Client: How does a binder cover a broad, greasy patch of helices while satisfying the charged side chains around its rim? My target is a rubrerythrin diiron-binding domain-containing protein from a Cloacimonadota bacterium.

Target: MSKISPAVVEAIKIAIQMEKDGRRFYEECVKKTENQLGKKMFESLARDEIGHLHTFQKMFDTLIGTEQWKELAQGSPNVGKVPIFEGRTNKKVEVNQSDIDALRIGMESERKGIELYKKAAGEVKDPMAKKIFTKIIEEEEYHYDLLKAQFDYLTKSGFWFDVAEFRMDAKY

Starting 69-residue minibinder: MKTNEEYLEEMEELFRQVIEDLSEDALERMVEIVKELAEEADSNDEDYRLYIYARKILPAALIIILASQ

A model of the two together, with the target as the first chain:
Amino acid sequence: MSKISPAVVEAIKIAIQMEKDGRRFYEECVKKTENQLGKKMFESLARDEIGHLHTFQKMFDTLIGTEQWKELAQGSPNVGKVPIFEGRTNKKVEVNQSDIDALRIGMESERKGIELYKKAAGEVKDPMAKKIFTKIIEEEEYHYDLLKAQFDYLTKSGFWFDVAEFRMDAKY
Amino acid sequence: MKTNEEYLEEMEELFRQVIEDLSEDALERMVEIVKELAEEADSNDEDYRLYIYARKILPAALIIILASQ
Repeated sequence: MSKISPAVVEAIKIAIQMEKDGRRFYEECVKKTENQLGKKMFESLARDEIGHLHTFQKMFDTLIGTEQWKELAQGSPNVGKVPIFEGRTNKKVEVNQSDIDALRIGMESERKGIELYKKAAGEVKDPMAKKIFTKIIEEEEYHYDLLKAQFDYLTKSGFWFDVAEFRMDAKY
Repeated sequence: MKTNEEYLEEMEELFRQVIEDLSEDALERMVEIVKELAEEADSNDEDYRLYIYARKILPAALIIILASQ
């Protein structure tokens, strides 16, 4: 078995760091959102980002060897701030505006990921890559559906729904 | 020097090279771009949004190359 090239090793480190940055986004949403149901939803999304890392970890264990991803996860750099939550220009007009912006950014991120991974799945020939992309697509579609449902409910009613009702109704 | 649009166009072309040629050189350049974007992502909302998008492209390229080995 040939050794993994330095370019691939570096890409793995960055991919792990990028997944940590995605989790940080939702963790900042938890801090900024005042509504308890909103906090609960963003906590659930942050927790699901750990699942994305585990998906990559299983692929990396298969392809580059056991335990190496744990070393990479420890040494990965990170983006320090989430600029949308900097308070410099935000007026406290309504708590919902910062929440609406967070929901929009989350939706945009998930939608772009779905589009990209669907294209990749359609173009790759390797069955393992297709399976990995399909699993990622399913997770991102669930996240998009949750964020969109919450966005629609919040903008129409002014209230948050409980994420537990969405999970029990949507996916088992 | 590059605008966000130019970075996005370059990332998409590099991704095409990964899909078509399994190019590790393209992957290496993608890593350089993501690092540059990460340094700028703390500065303003537009750069952060580009970084969020770029973080989807790089793992996809990585999966393609790793699965081919």

Consultant: The binder lays its third helix along that patch, flanked by the other two. Every structure and effect here is computed, not measured. Each step mutates the running best binder.

Client: Take aspartate 42 to glycine and arginine 49 to leucine. Asp42, in a loop, grazes target Pro83; Arg49, in helix 3, forms a salt bridge with target Glu108. Would I regret ordering this?

Consultant: Probably; predicted binding gets far worse. No reliable pose emerges, so neither mutation can be singled out.

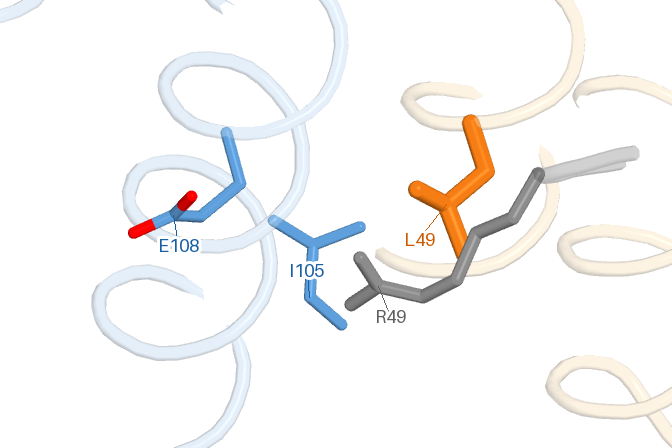
Arginine 49 to leucine near target Ile105 and Glu108, with the old side chain gray, the new orange and target residues blue. These views use one predicted model apiece and draw its polar contacts as dashes; the description keeps to bonds found in a majority of the models.

Client: Would glutamate 24 to isoleucine with alanine 54 to phenylalanine loosen the grip? Glu24, in helix 2, hydrogen-bonds to target Ser5; Ala54, in helix 3, brushes target Met18.

Consultant: No, the modelled grip stays about the same, and the starting design stands. Both replacements only skim the target, suggesting that hydrogen bond is dispensable.

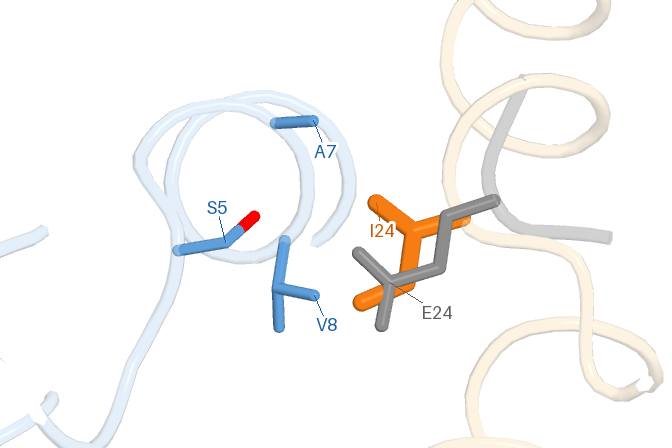
Glutamate 24 to isoleucine near target Ser5, Ala7 and Val8.

Client: In helix 3, Arg55 rests on target Met18 and Leu58 on target Ile14. True or false: arginine 55 to glutamine with leucine 58 to valine changes binding very little.

Consultant: False; predicted binding improves greatly, making this the running best. Gln55 keeps Met18 and hydrogen-bonds to target Asp21, while Val58 meets target Ala11 as well as Ile14. Shorter side chains may seat the helix better, though their contributions are not separated.

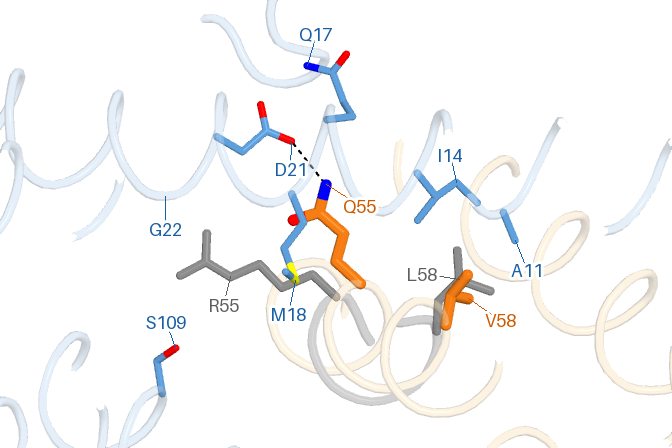
Arginine 55 to glutamine and leucine 58 to valine near target Ala11, Ile14, Met18 and Asp21.

Client: Should phenylalanine 15 to methionine with leucine 62 to tryptophan keep, gain or lose binding? Phe15, in helix 1, covers target Leu116 and Ala120; Leu62, in helix 3, nestles against target Ala11, Ile12 and Phe60.

Consultant: It is expected to lose a great deal. Met15 makes no lasting contact, and Trp62 trades target Ile12 for Phe56. Lost aromatic packing, excess bulk or both could be responsible.

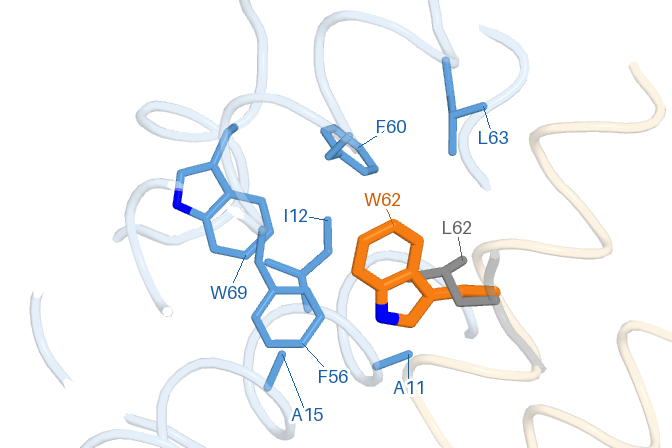
Leucine 62 to tryptophan near target Ala11, Ile12, Phe56 and Phe60.

Client: Would I regret valine 34 to tyrosine with isoleucine 64 to arginine? Val34, in helix 2, touches target Ile14; binder Ile64, in helix 3, touches target Val124 and Phe133.

Consultant: Probably; computed binding falls sharply. Tyr34 retains Ile14, but Arg64 leaves both partners for target Ala120. A charge plausibly suits that nonpolar corner poorly.

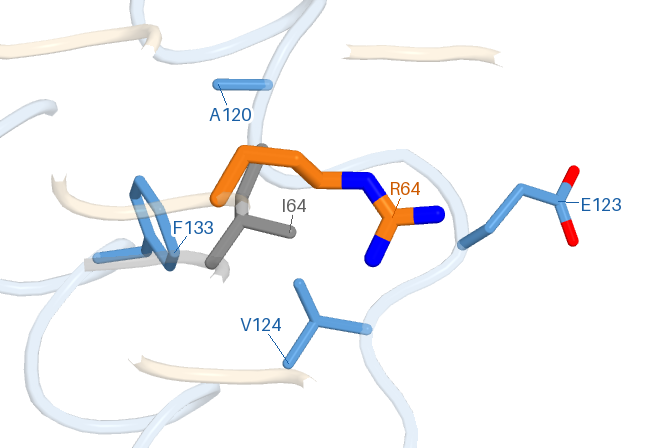
Isoleucine 64 to arginine near target Ala120, Val124 and Phe133.

Client: Would aspartate 42 to serine with leucine 62 to phenylalanine lose grip? Asp42 skims the target loop around Gly80, and Leu62 sits against target Ala11, Ile12 and Phe60.

Consultant: Yes, the predicted grip loosens. Ser42 remains peripheral, while Phe62 gives up target Phe60 and reaches Ala15 and Phe56. Touching more residues need not mean fitting better.

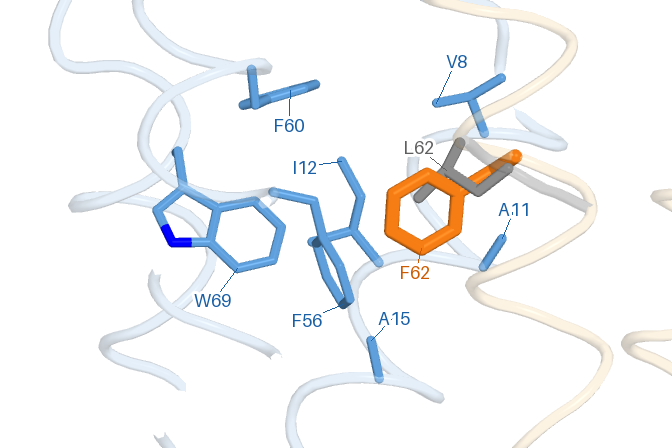
Leucine 62 to phenylalanine near target Ala11, Ile12, Ala15 and Phe56.

Client: True or false: aspartate 45 to asparagine with tyrosine 53 to tryptophan, both in helix 3, matters little. Asp45 brushes target Pro83 and Ile84; Tyr53 leans on target Lys112.

Consultant: False; modelled binding deteriorates badly. Asn45 has no stable partner and Trp53 still leans on Lys112. These contacts don't explain so large a loss.

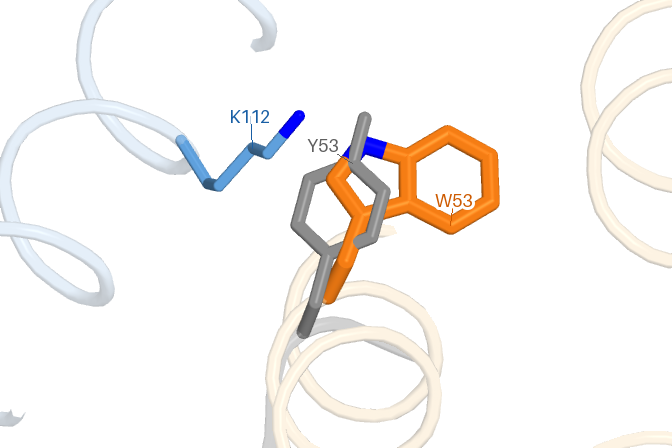
Tyrosine 53 to tryptophan beside target Lys112.

Client: Does leucine 62 to phenylalanine with leucine 66 to valine keep, gain or lose binding? Leu62 meets target Ala11, Ile12 and Phe60; Leu66, a turn along, meets target Phe60 and Leu63.

Consultant: It is predicted to lose heavily. Phe62 keeps the same partners, while Val66 exchanges target Phe60 for Val8. The paired leucines may match this surface's shape better.

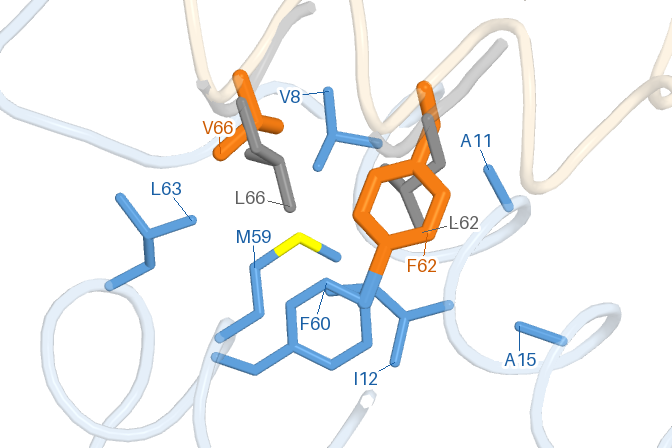
Leucine 62 to phenylalanine and leucine 66 to valine near target Val8, Phe60 and Leu63.

Client: Is asparagine 44 to serine with proline 59 to valine an order I'd regret? Loop residue Asn44 grazes target Pro83; Pro59, within helix 3, contacts target Ala15, Met18 and Phe56.

Consultant: No, predicted binding improves, and this becomes the running best. Ser44 holds no contact, and Val59 keeps proline's partners. Valine restores a backbone NH, which may regularize the helix, although this step doesn't isolate it.

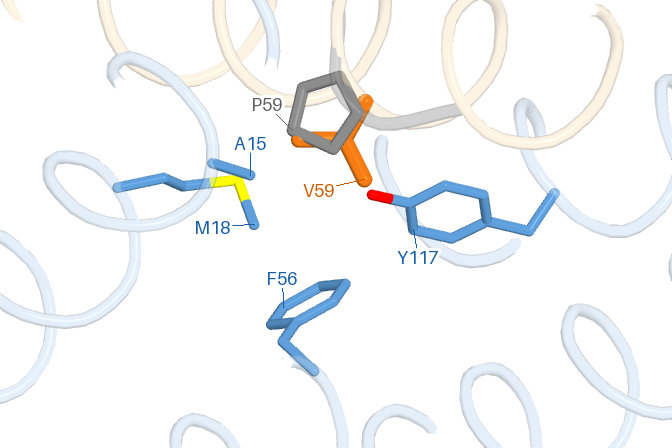
Proline 59 to valine near target Ala15, Met18 and Phe56.

Client: Would leucine 27 to glutamate with alanine 60 to serine weaken the grip? Leu27, in helix 2, covers target Ala7, Val8 and Ala11; Ala60, in helix 3, faces target Leu116, Tyr117 and Phe133.

Consultant: Yes, the computed grip loosens drastically, leaving no dependable pose. Both mutations put polar groups against largely nonpolar surface, where shedding water is probably costly.

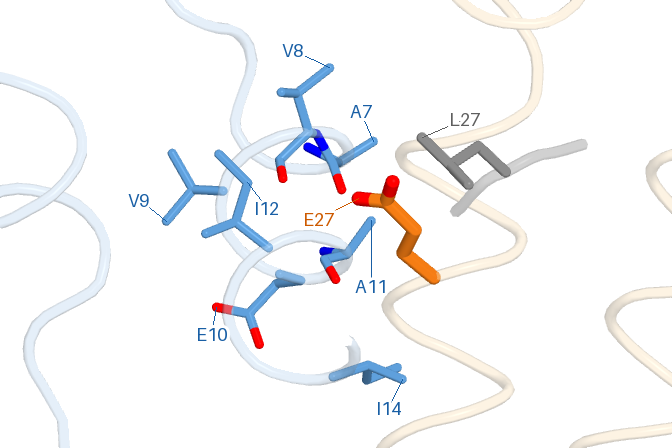
Leucine 27 to glutamate, overlaid on the earlier pose, near target Ala7, Val8 and Ala11.

Client: True or false: tyrosine 53 to phenylalanine with lysine 56 to histidine changes little. Tyr53 contacts target Lys112 and Leu116; Lys56 touches target Met18 and Gly113 and pairs with Glu140.

Consultant: True, as predicted, so the running best stays. Phe53 keeps both partners. His56 loses the salt bridge but hydrogen-bonds to target Tyr117, which may compensate.

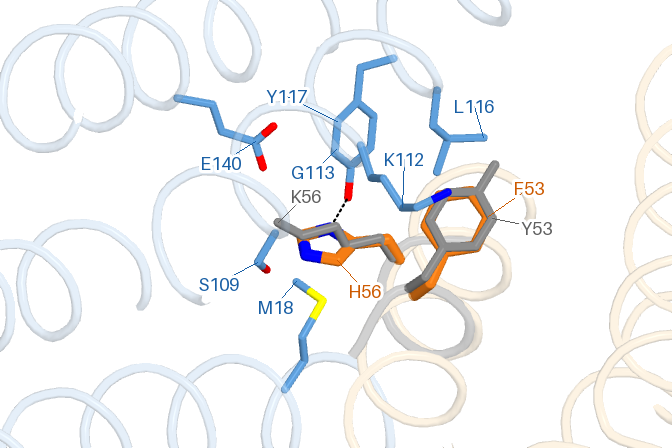
Tyrosine 53 to phenylalanine and lysine 56 to histidine near target Lys112, Tyr117 and Glu140.

Client: What is expected of valine 58 to arginine with leucine 62 to tyrosine: keeping, gaining or losing binding? Val58 touches target Ala11 and Ile14; Leu62 touches target Ala11, Ile12 and Phe60.

Consultant: A large predicted loss, with no trustworthy pose. My inference is that this hydrophobic stretch cannot accommodate the combined charge and bulk.

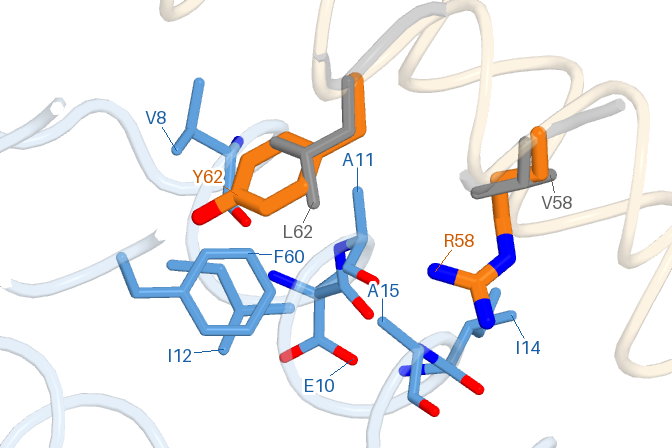
Valine 58 to arginine and leucine 62 to tyrosine, overlaid on the earlier pose, near target Ala11, Ile14 and Phe60.

Client: Would I regret lysine 35 to leucine with leucine 62 to tyrosine? Lys35, in helix 2, forms a salt bridge with target Glu10; Leu62 has the partners just mentioned.

Consultant: Probably; modelled binding gets worse. Leu35 finds no steady partner, while Tyr62 keeps leucine's contacts and adds target Ala15. Either the missing charge pair or the larger ring could account for it.

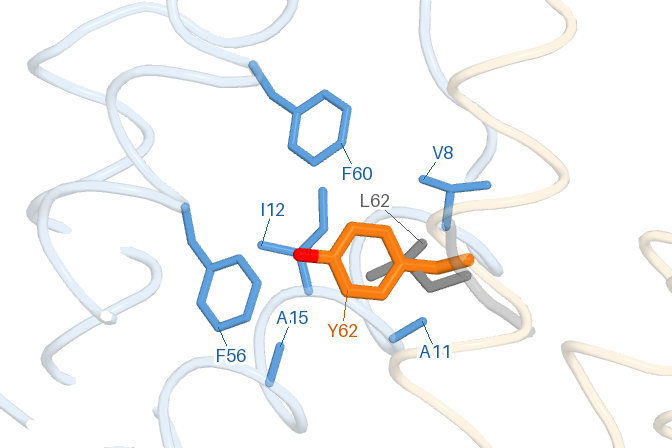
Leucine 62 to tyrosine near target Ala11, Ile12, Ala15 and Phe60.

Client: Would serine 43 to glutamate with arginine 49 to leucine lose grip? Loop residue Ser43 has no regular contact, and Arg49 now only grazes target Ile105 and Glu108.

Consultant: No, the predicted grip tightens, giving a new running best. Glu43 stays unengaged, while Leu49 settles against target Glu108 and Ser109, perhaps packing better than a loose arginine. The first step's loss may therefore reflect Gly42 or the earlier context, where Arg49 had a salt bridge.

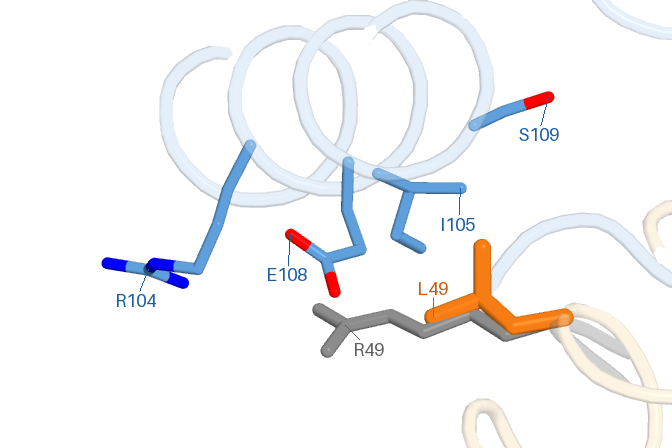
Arginine 49 to leucine near target Ile105, Glu108 and Ser109.

Client: True or false: isoleucine 19 to leucine with glutamate 24 to lysine hardly alters binding. Ile19, in helix 1, lies against target Glu123; Glu24 hydrogen-bonds to target Ser5.

Consultant: True; computed binding is similar, and neither mutation is kept. Leu19 retains Glu123, while Lys24 merely brushes the target, again suggesting that hydrogen bond matters little.

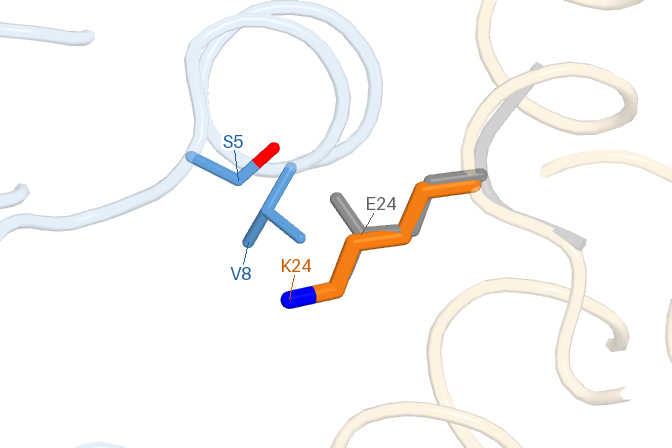
Glutamate 24 to lysine near target Ser5 and Val8.

Client: Which design is best overall?

Consultant: The one combining serine 43 to glutamate, asparagine 44 to serine, arginine 49 to leucine, arginine 55 to glutamine, leucine 58 to valine and proline 59 to valine. Its interface is confidently modelled, and its predicted binding is far better than at the start.

Final sequence: MKTNEEYLEEMEELFRQVIEDLSEDALERMVEIVKELAEEADESDEDYLLYIYAQKIVVAALIIILASQ

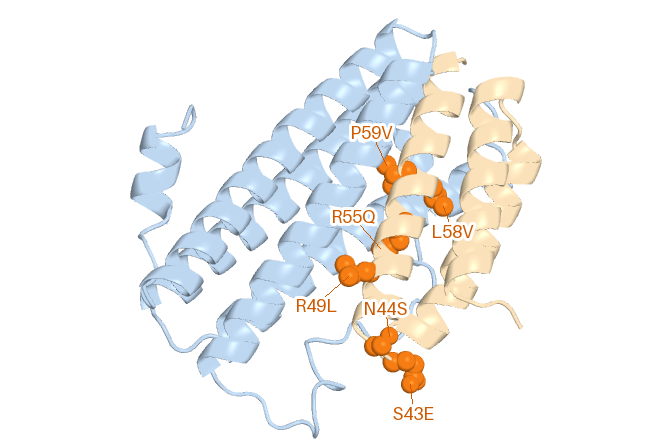
The final complex, with the target pale blue, the binder pale orange and mutated side chains as orange spheres.

Client: So what does this target want?

Consultant: The predictions favor compact nonpolar side chains along binder helix 3. Val58, Val59, Leu62 and Leu66 cover the surface around target Ala11, Phe56 and Phe60, while binder Ala60, Ile63 and Ile64 surround target Phe133. Binder Phe15, Leu27 and Leu49 pack the flanks. At the rim, they favor binder Gln55 by target Asp21 and binder Lys35 by target Glu10. Binder position 56 appears to accept lysine or histidine, 53 tyrosine or phenylalanine, and 24 varied chemistry.

They disfavor aromatics at binder position 62, which lose in every pairing. More tentatively, since mutations always come in pairs, they argue against charges at 27, 58 and 64, proline at 59, and replacing Asp42.